Biochemist: The target is a putative toxin-antitoxin system toxin component of the PIN family, from bacteria.

Target sequence: MPTLRRVVFDTNVLISAYLWPGMPRTALDMTRSGRIILVSAQPAIEEFVRVLGYRKFGLSPQEIAPLVDDLMSLSTIVHPRHTVDVVTRDPTDNLFLEIALQGKCSMLVSGDRHLLDLRRYRRTRILTPAAFVRSFSPHYS

Starting nanobody, numbered sequentially: QVQLVESGGGLVQAGGSLRLSCAASGFTDPVFLMAWYRQAPGKEREWVAAIIVPSDETKYADSVKGRFTISRDNAKNTVYLQMNSLKPEDTAVYYCYVFSGGSYWGQGTQVTVSA

Predicted structure:
Amino acid sequence: MPTLRRVVFDTNVLISAYLWPGMPRTALDMTRSGRIILVSAQPAIEEFVRVLGYRKFGLSPQEIAPLVDDLMSLSTIVHPRHTVDVVTRDPTDNLFLEIALQGKCSMLVSGDRHLLDLRRYRRTRILTPAAFVRSFSPHYS
Amino acid sequence: QVQLVESGGGLVQAGGSLRLSCAASGFTDPVFLMAWYRQAPGKEREWVAAIIVPSDETKYADSVKGRFTISRDNAKNTVYLQMNSLKPEDTAVYYCYVFSGGSYWGQGTQVTVSA
Repeated sequence: MPTLRRVVFDTNVLISAYLWPGMPRTALDMTRSGRIILVSAQPAIEEFVRVLGYRKFGLSPQEIAPLVDDLMSLSTIVHPRHTVDVVTRDPTDNLFLEIALQGKCSMLVSGDRHLLDLRRYRRTRILTPAAFVRSFSPHYS
Repeated sequence: QVQLVESGGGLVQAGGSLRLSCAASGFTDPVFLMAWYRQAPGKEREWVAAIIVPSDETKYADSVKGRFTISRDNAKNTVYLQMNSLKPEDTAVYYCYVFSGGSYWGQGTQVTVSA
């Protein structure tokens, strides 16, 4: 039996998935349907809360809470050890690579150029949301 | 057991100041956000100020910007609201709110601002 793929989404993919329709939301919905295992960590959830709090999104604290609860309920939590220093002066990008490493993730979904330019980190492919969704295209026998 | 203990409410004249405190304890999940809400008679509860944990980034409702300051004690899950230049329209019950694996509300503290 094939084992479900373990996947990490960066902050902007998660924000887009929760706030707007599009490929990030389609990717997140694969977690809800049990097609992938979403991996995260407390520092990544903290970053998600911080960015949801930006004025431009117009969200009250009570509106932020259920989105964060949902993300936490969908996620398998790992504990980063801060051993990754691949993207110079970008602790958030290095955080997501560390989550991918600790979580044994096959994929990291991002729109960030610095991460995408790596193409791969160890056993983890780095993909846009659109490329990720295409990798799960239906197949017929 | 989660506990939220509020203090600092009272009666003050317009132009005055008050400092609200909320001591939050008993959380087993990480605290992500702390906030103050208020509810005036006959109105819906509205958020006033929020602080994101652990970054301490703050946000405010437009009606209180420049007059109110939210802060917290890094060593304790205690959140404060410093309210300066108070106006009669600030009269409300003020509620402490904590988000930590769920939403938690204090019992509220009355703030009354006389003309």

Structural biologist: All structures and outcomes here come from computational prediction, and none has been tested experimentally.

Biochemist: Is the mutant with I to V at position 52 predicted to bind more tightly than the starting design?

Structural biologist: No, it is predicted to bind far less tightly. I52, in CDR2, rests against the target's V49 and R50. With valine there is no reliable pose, so the lost methyl group may matter for that fit.

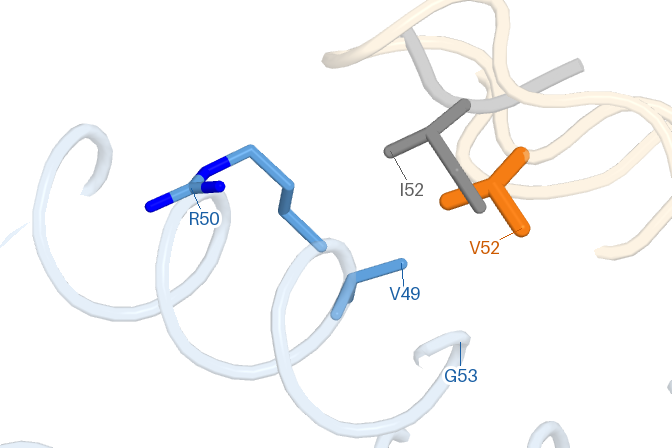
I to V at position 52 beside target V49, R50 and G53, with the old side chain gray, the new one orange and target residues blue. Dashes in these pictures mark polar contacts in a single prediction; only those that persist from model to model count as bonds in the text.

Biochemist: Would Y to R at framework position 97 make the binder better?

Structural biologist: Probably not; it looks far worse. Y97 lies against the target's P61, while the mutant cannot be placed confidently. A flexible, charged arginine is probably a poor substitute for an aromatic ring against proline.

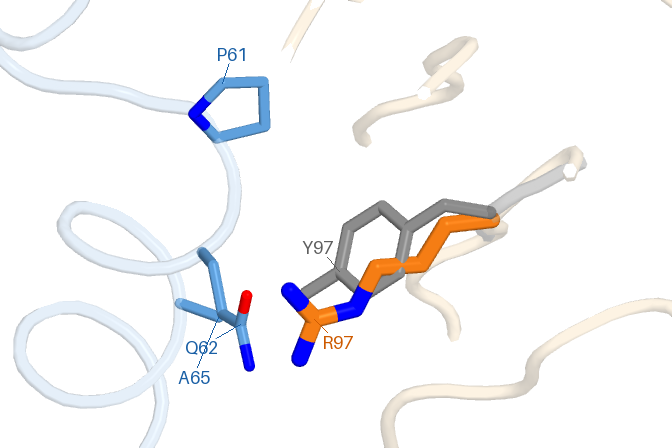
Y to R at position 97, overlaid on the earlier pose, near target P61, Q62 and A65.

Biochemist: How would F to Y at position 32, with E to K at 57, change the interaction?

Structural biologist: It is predicted to weaken it greatly. F32, in CDR1, covers the target's I45, E46, V49 and M72, and E57, in CDR2, forms a salt bridge with target R50. No dependable pose remains. Either a hydroxyl in a largely nonpolar patch or a lysine facing arginine could be responsible.

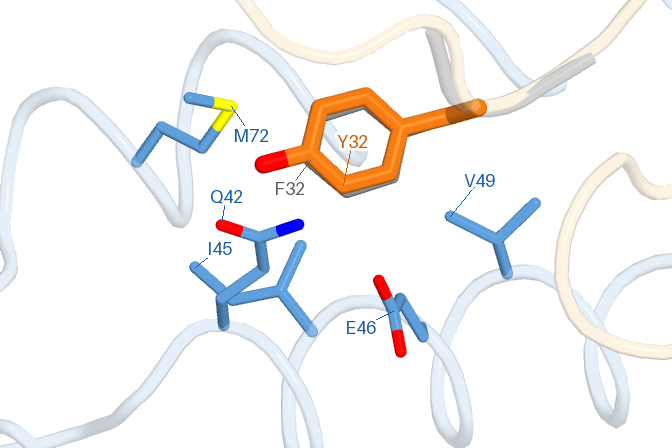
F to Y at position 32, overlaid on the earlier pose, near target I45, E46, V49 and M72.

Biochemist: Does P to H at position 54, with S to Q at 55, retain, exceed or fall short of the running best's predicted binding?

Structural biologist: It falls far short in the prediction. In CDR2, P54 sits against the target's E46 and S55 grazes its R50. The mutant's placement is uncertain. Larger side chains may crowd the target helix, or the loop may need proline's rigidity.

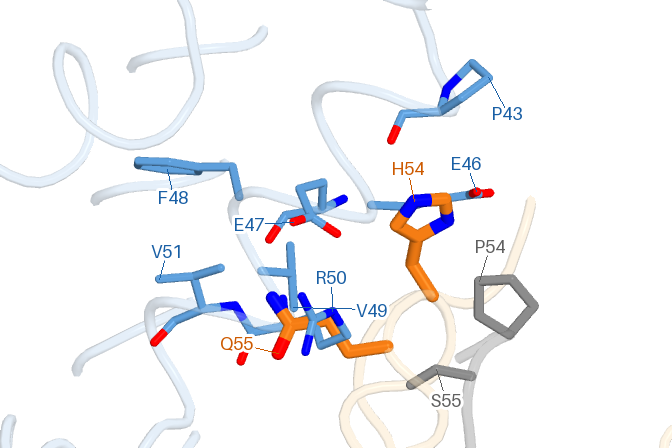
P to H at position 54 and S to Q at 55, overlaid on the earlier pose, near target E46, V49 and R50.

Biochemist: Is G to D at position 102 worth synthesizing, judging by predicted affinity?

Structural biologist: No, it is expected to bind far worse. G102, in CDR3, just brushes the target's D69, and aspartate leaves no trustworthy pose. The like charges may repel, or the loop may rely on glycine's flexibility.

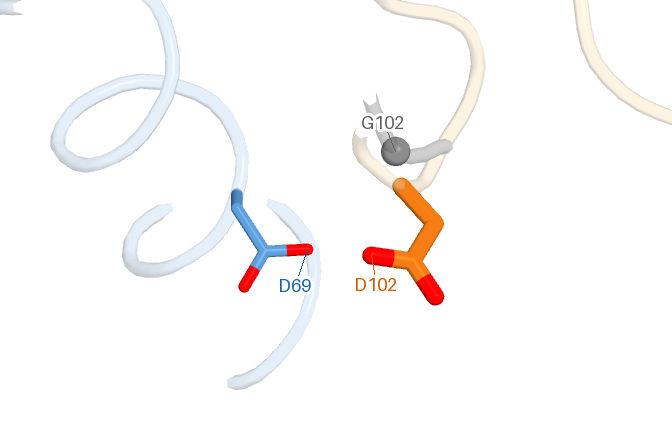
G to D at position 102 near target D69.

Biochemist: Would F to L at position 99, with S to G at 103, be expected to strengthen the grip?

Structural biologist: No, the modelled grip weakens. In CDR3, F99 contacts the target's A65, V68 and D69, whereas leucine loses D69. Position 103 trades a faint touch on target A65 for one on D69. Reduced packing could explain it, but the replacements' effects cannot be separated.

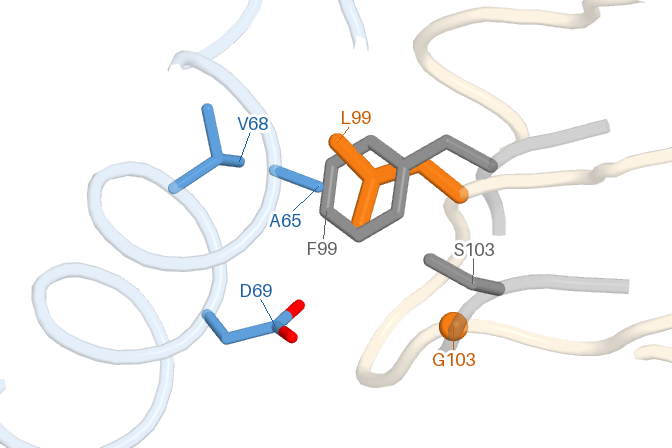
F to L at position 99 and S to G at 103 near target A65, V68 and D69.

Biochemist: Is the mutant with I to L at position 52 predicted to bind more tightly than the running best?

Structural biologist: No, predicted binding is far weaker. As with valine, the fit against target V49 and R50 gives way to an uncertain pose. Leucine is isoleucine's size but branches differently, so this site seems to need both length and shape.

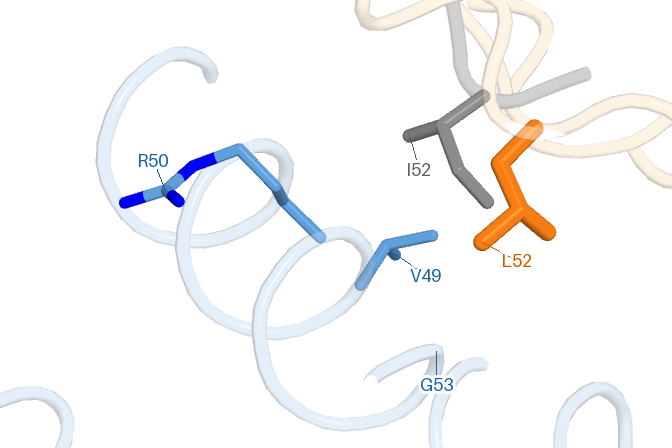
I to L at position 52 near target V49, R50 and G53.

Biochemist: Would F to V at position 32 improve the binder?

Structural biologist: Probably not; it looks far worse. Valine keeps the target's E46 and V49 but loses I45 and M72. Binder A50, I52 and K59 gain contacts, but I52 and E57 let go of target R50, breaking the salt bridge. Valine may be too small here.

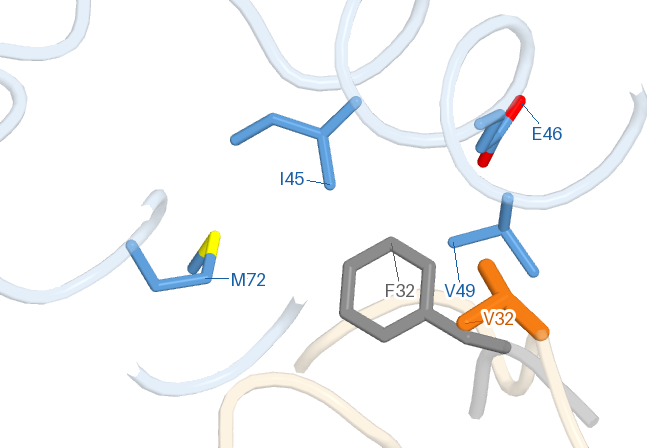
F to V at position 32 near target I45, E46, V49 and M72.

Biochemist: How would F to M at position 99 change the interaction?

Structural biologist: It is expected to strengthen it, making this the running best. Methionine keeps the target's A65 and V68, gives up D69 and adds P61 and I64. Its flexible chain probably follows this nonpolar surface better than a rigid ring. Binder F32 also reaches target V68, and the backbone of binder G102 hydrogen bonds to target D69.

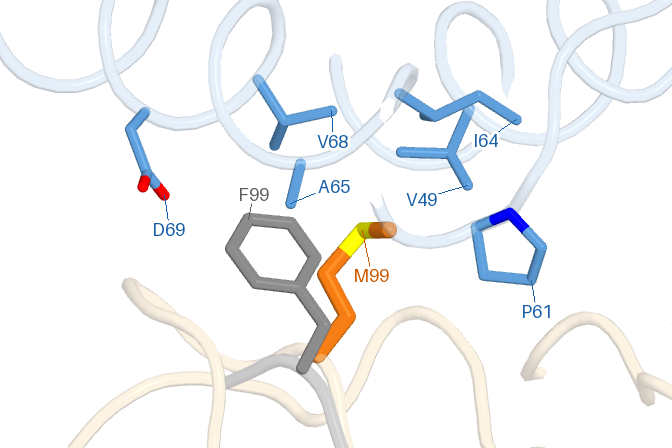
F to M at position 99 near target P61, I64, A65, V68 and D69.

Biochemist: How does G to P at position 101, with G to D at 102, compare with the running best?

Structural biologist: Its predicted binding falls far short. In CDR3, G101 only skims the target's D69 and M72. Proline settles against M72, but the pose shifts and position 102 loses its hydrogen bond to D69, with no lasting contact left. The aspartate already fares badly alone, so proline's share is unclear.

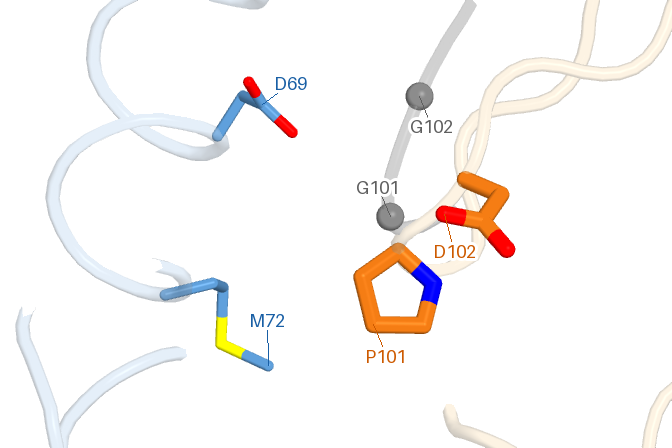
G to P at position 101 and G to D at 102 near target D69 and M72.

Biochemist: Is D to N at position 29, with P to F at 30, worth making?

Structural biologist: No, it is predicted to bind far worse. In CDR1, position 29 loses a marginal contact with the target's M72, while phenylalanine leans on target Q42 just as proline does. These small contact changes don't explain the drop.

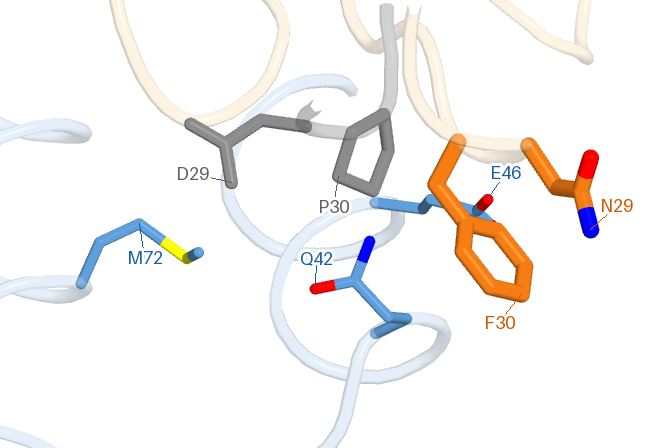
D to N at position 29 and P to F at 30 near target Q42, E46 and M72.

Biochemist: Would L to I at position 33 strengthen the modelled grip?

Structural biologist: Yes, it strengthens predicted binding and is carried forward. This CDR1 residue moves from the target's V49 and P61 to its I64 and A65 as the pose shifts. Binder A50, P54 and M99 gain target P61, V49 and D69, respectively. Binder Y37 loses its packing and hydrogen bond with target Q62, and I52 leaves target R50. The benefit may come from this overall reseating.

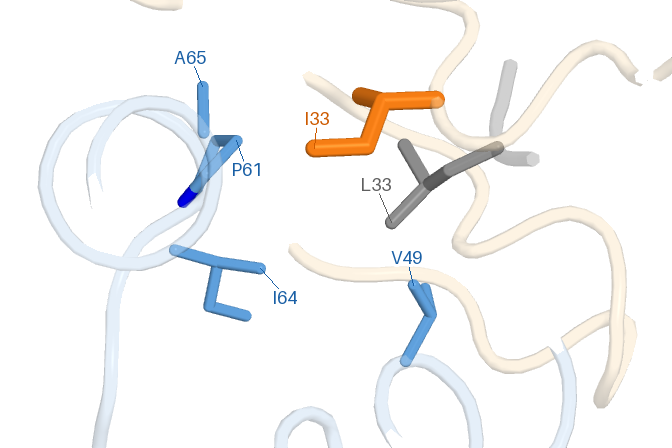
L to I at position 33 near target V49, P61, I64 and A65.

Biochemist: Is the mutant with I to V at position 33 expected to bind more tightly than the running best?

Structural biologist: No, less tightly, according to the prediction. Isoleucine presses on the target's I64 and A65, while valine only grazes P61 and I64. It is probably too short to fill the space.

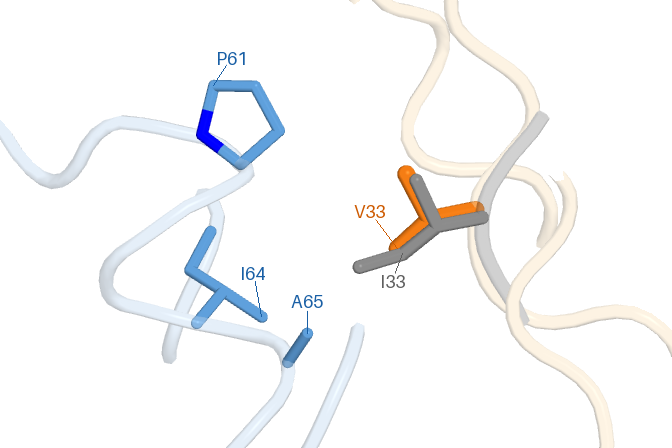
I to V at position 33 near target P61, I64 and A65.

Biochemist: Would I to M at position 33 make the binder better?

Structural biologist: Probably not; it looks about the same, so isoleucine stays. Methionine exchanges the target's I64 and A65 for P61, and binder E57 gains a hydrogen bond to the backbone of target R55. These gains may offset the losses.

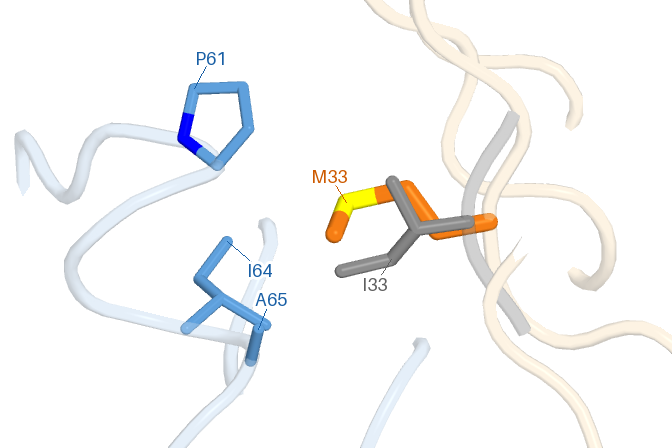
I to M at position 33 near target P61, I64 and A65.

Biochemist: How would F to L at position 32, with S to H at 103, change the interaction?

Structural biologist: It is predicted to strengthen it, and both replacements stay. Leucine holds the target's E46 and V49 but releases I45, V68 and M72. Serine 103 has no lasting contact, whereas histidine packs against target D69 and hydrogen bonds to it. Binder I33 loses target A65, and M99 loses D69. Histidine can donate a hydrogen bond to a carboxylate, which may help, but neither replacement is tested alone.

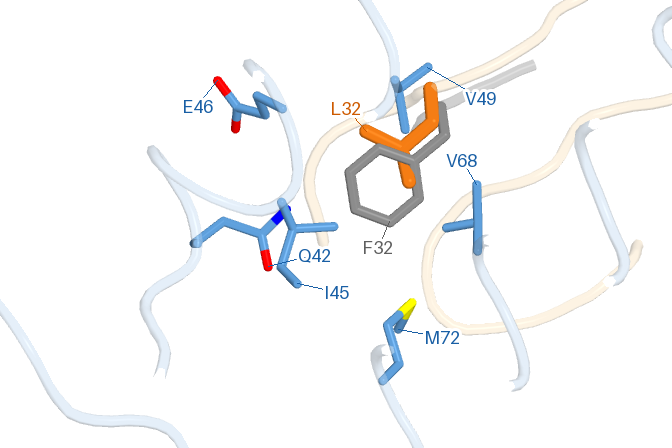
F to L at position 32 near target I45, E46, V49, V68 and M72.

Biochemist: Which design is best overall?

Structural biologist: That last mutant, carrying L32, I33, M99 and H103. It is predicted to bind far better than the start, with a confidently modelled interface.

Its sequence: QVQLVESGGGLVQAGGSLRLSCAASGFTDPVLIMAWYRQAPGKEREWVAAIIVPSDETKYADSVKGRFTISRDNAKNTVYLQMNSLKPEDTAVYYCYVMSGGHYWGQGTQVTVSA

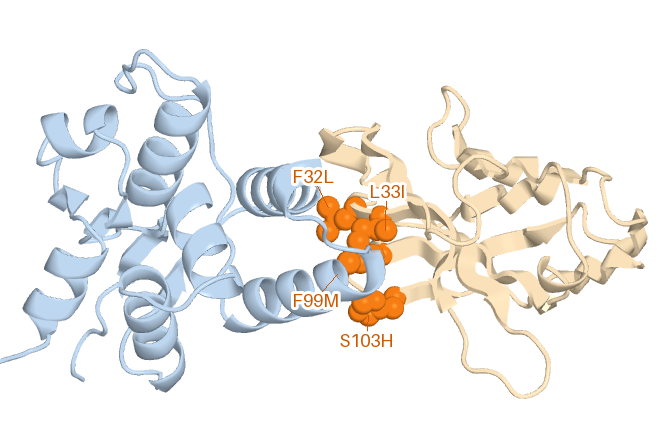
The final complex, with the target pale blue, the binder pale orange and side chains that differ from the start as orange spheres.

Biochemist: What does this target want from a binder?

Structural biologist: The predictions favor well-fitted nonpolar side chains along its helices. On the binder, that means isoleucine at 52 against target V49 and G53, methionine at 99 against A65 and V68, and isoleucine at 33 against I64, with methionine at 33 doing about as well. Leucine at 32, against target E46 and V49, is favored together with histidine at 103, which bonds to D69.

Around these, binder P30 and P54 rest on target E46, W47 and A50 cover target P61, and K59 hydrogen bonds to the backbone of target G53 and L59.

The predictions disfavor valine at binder positions 32, 33 and 52, leucine at 52, arginine at 97, and aspartate at 102 beside the target's D69. Even among similar nonpolar residues, length and branching appear to matter.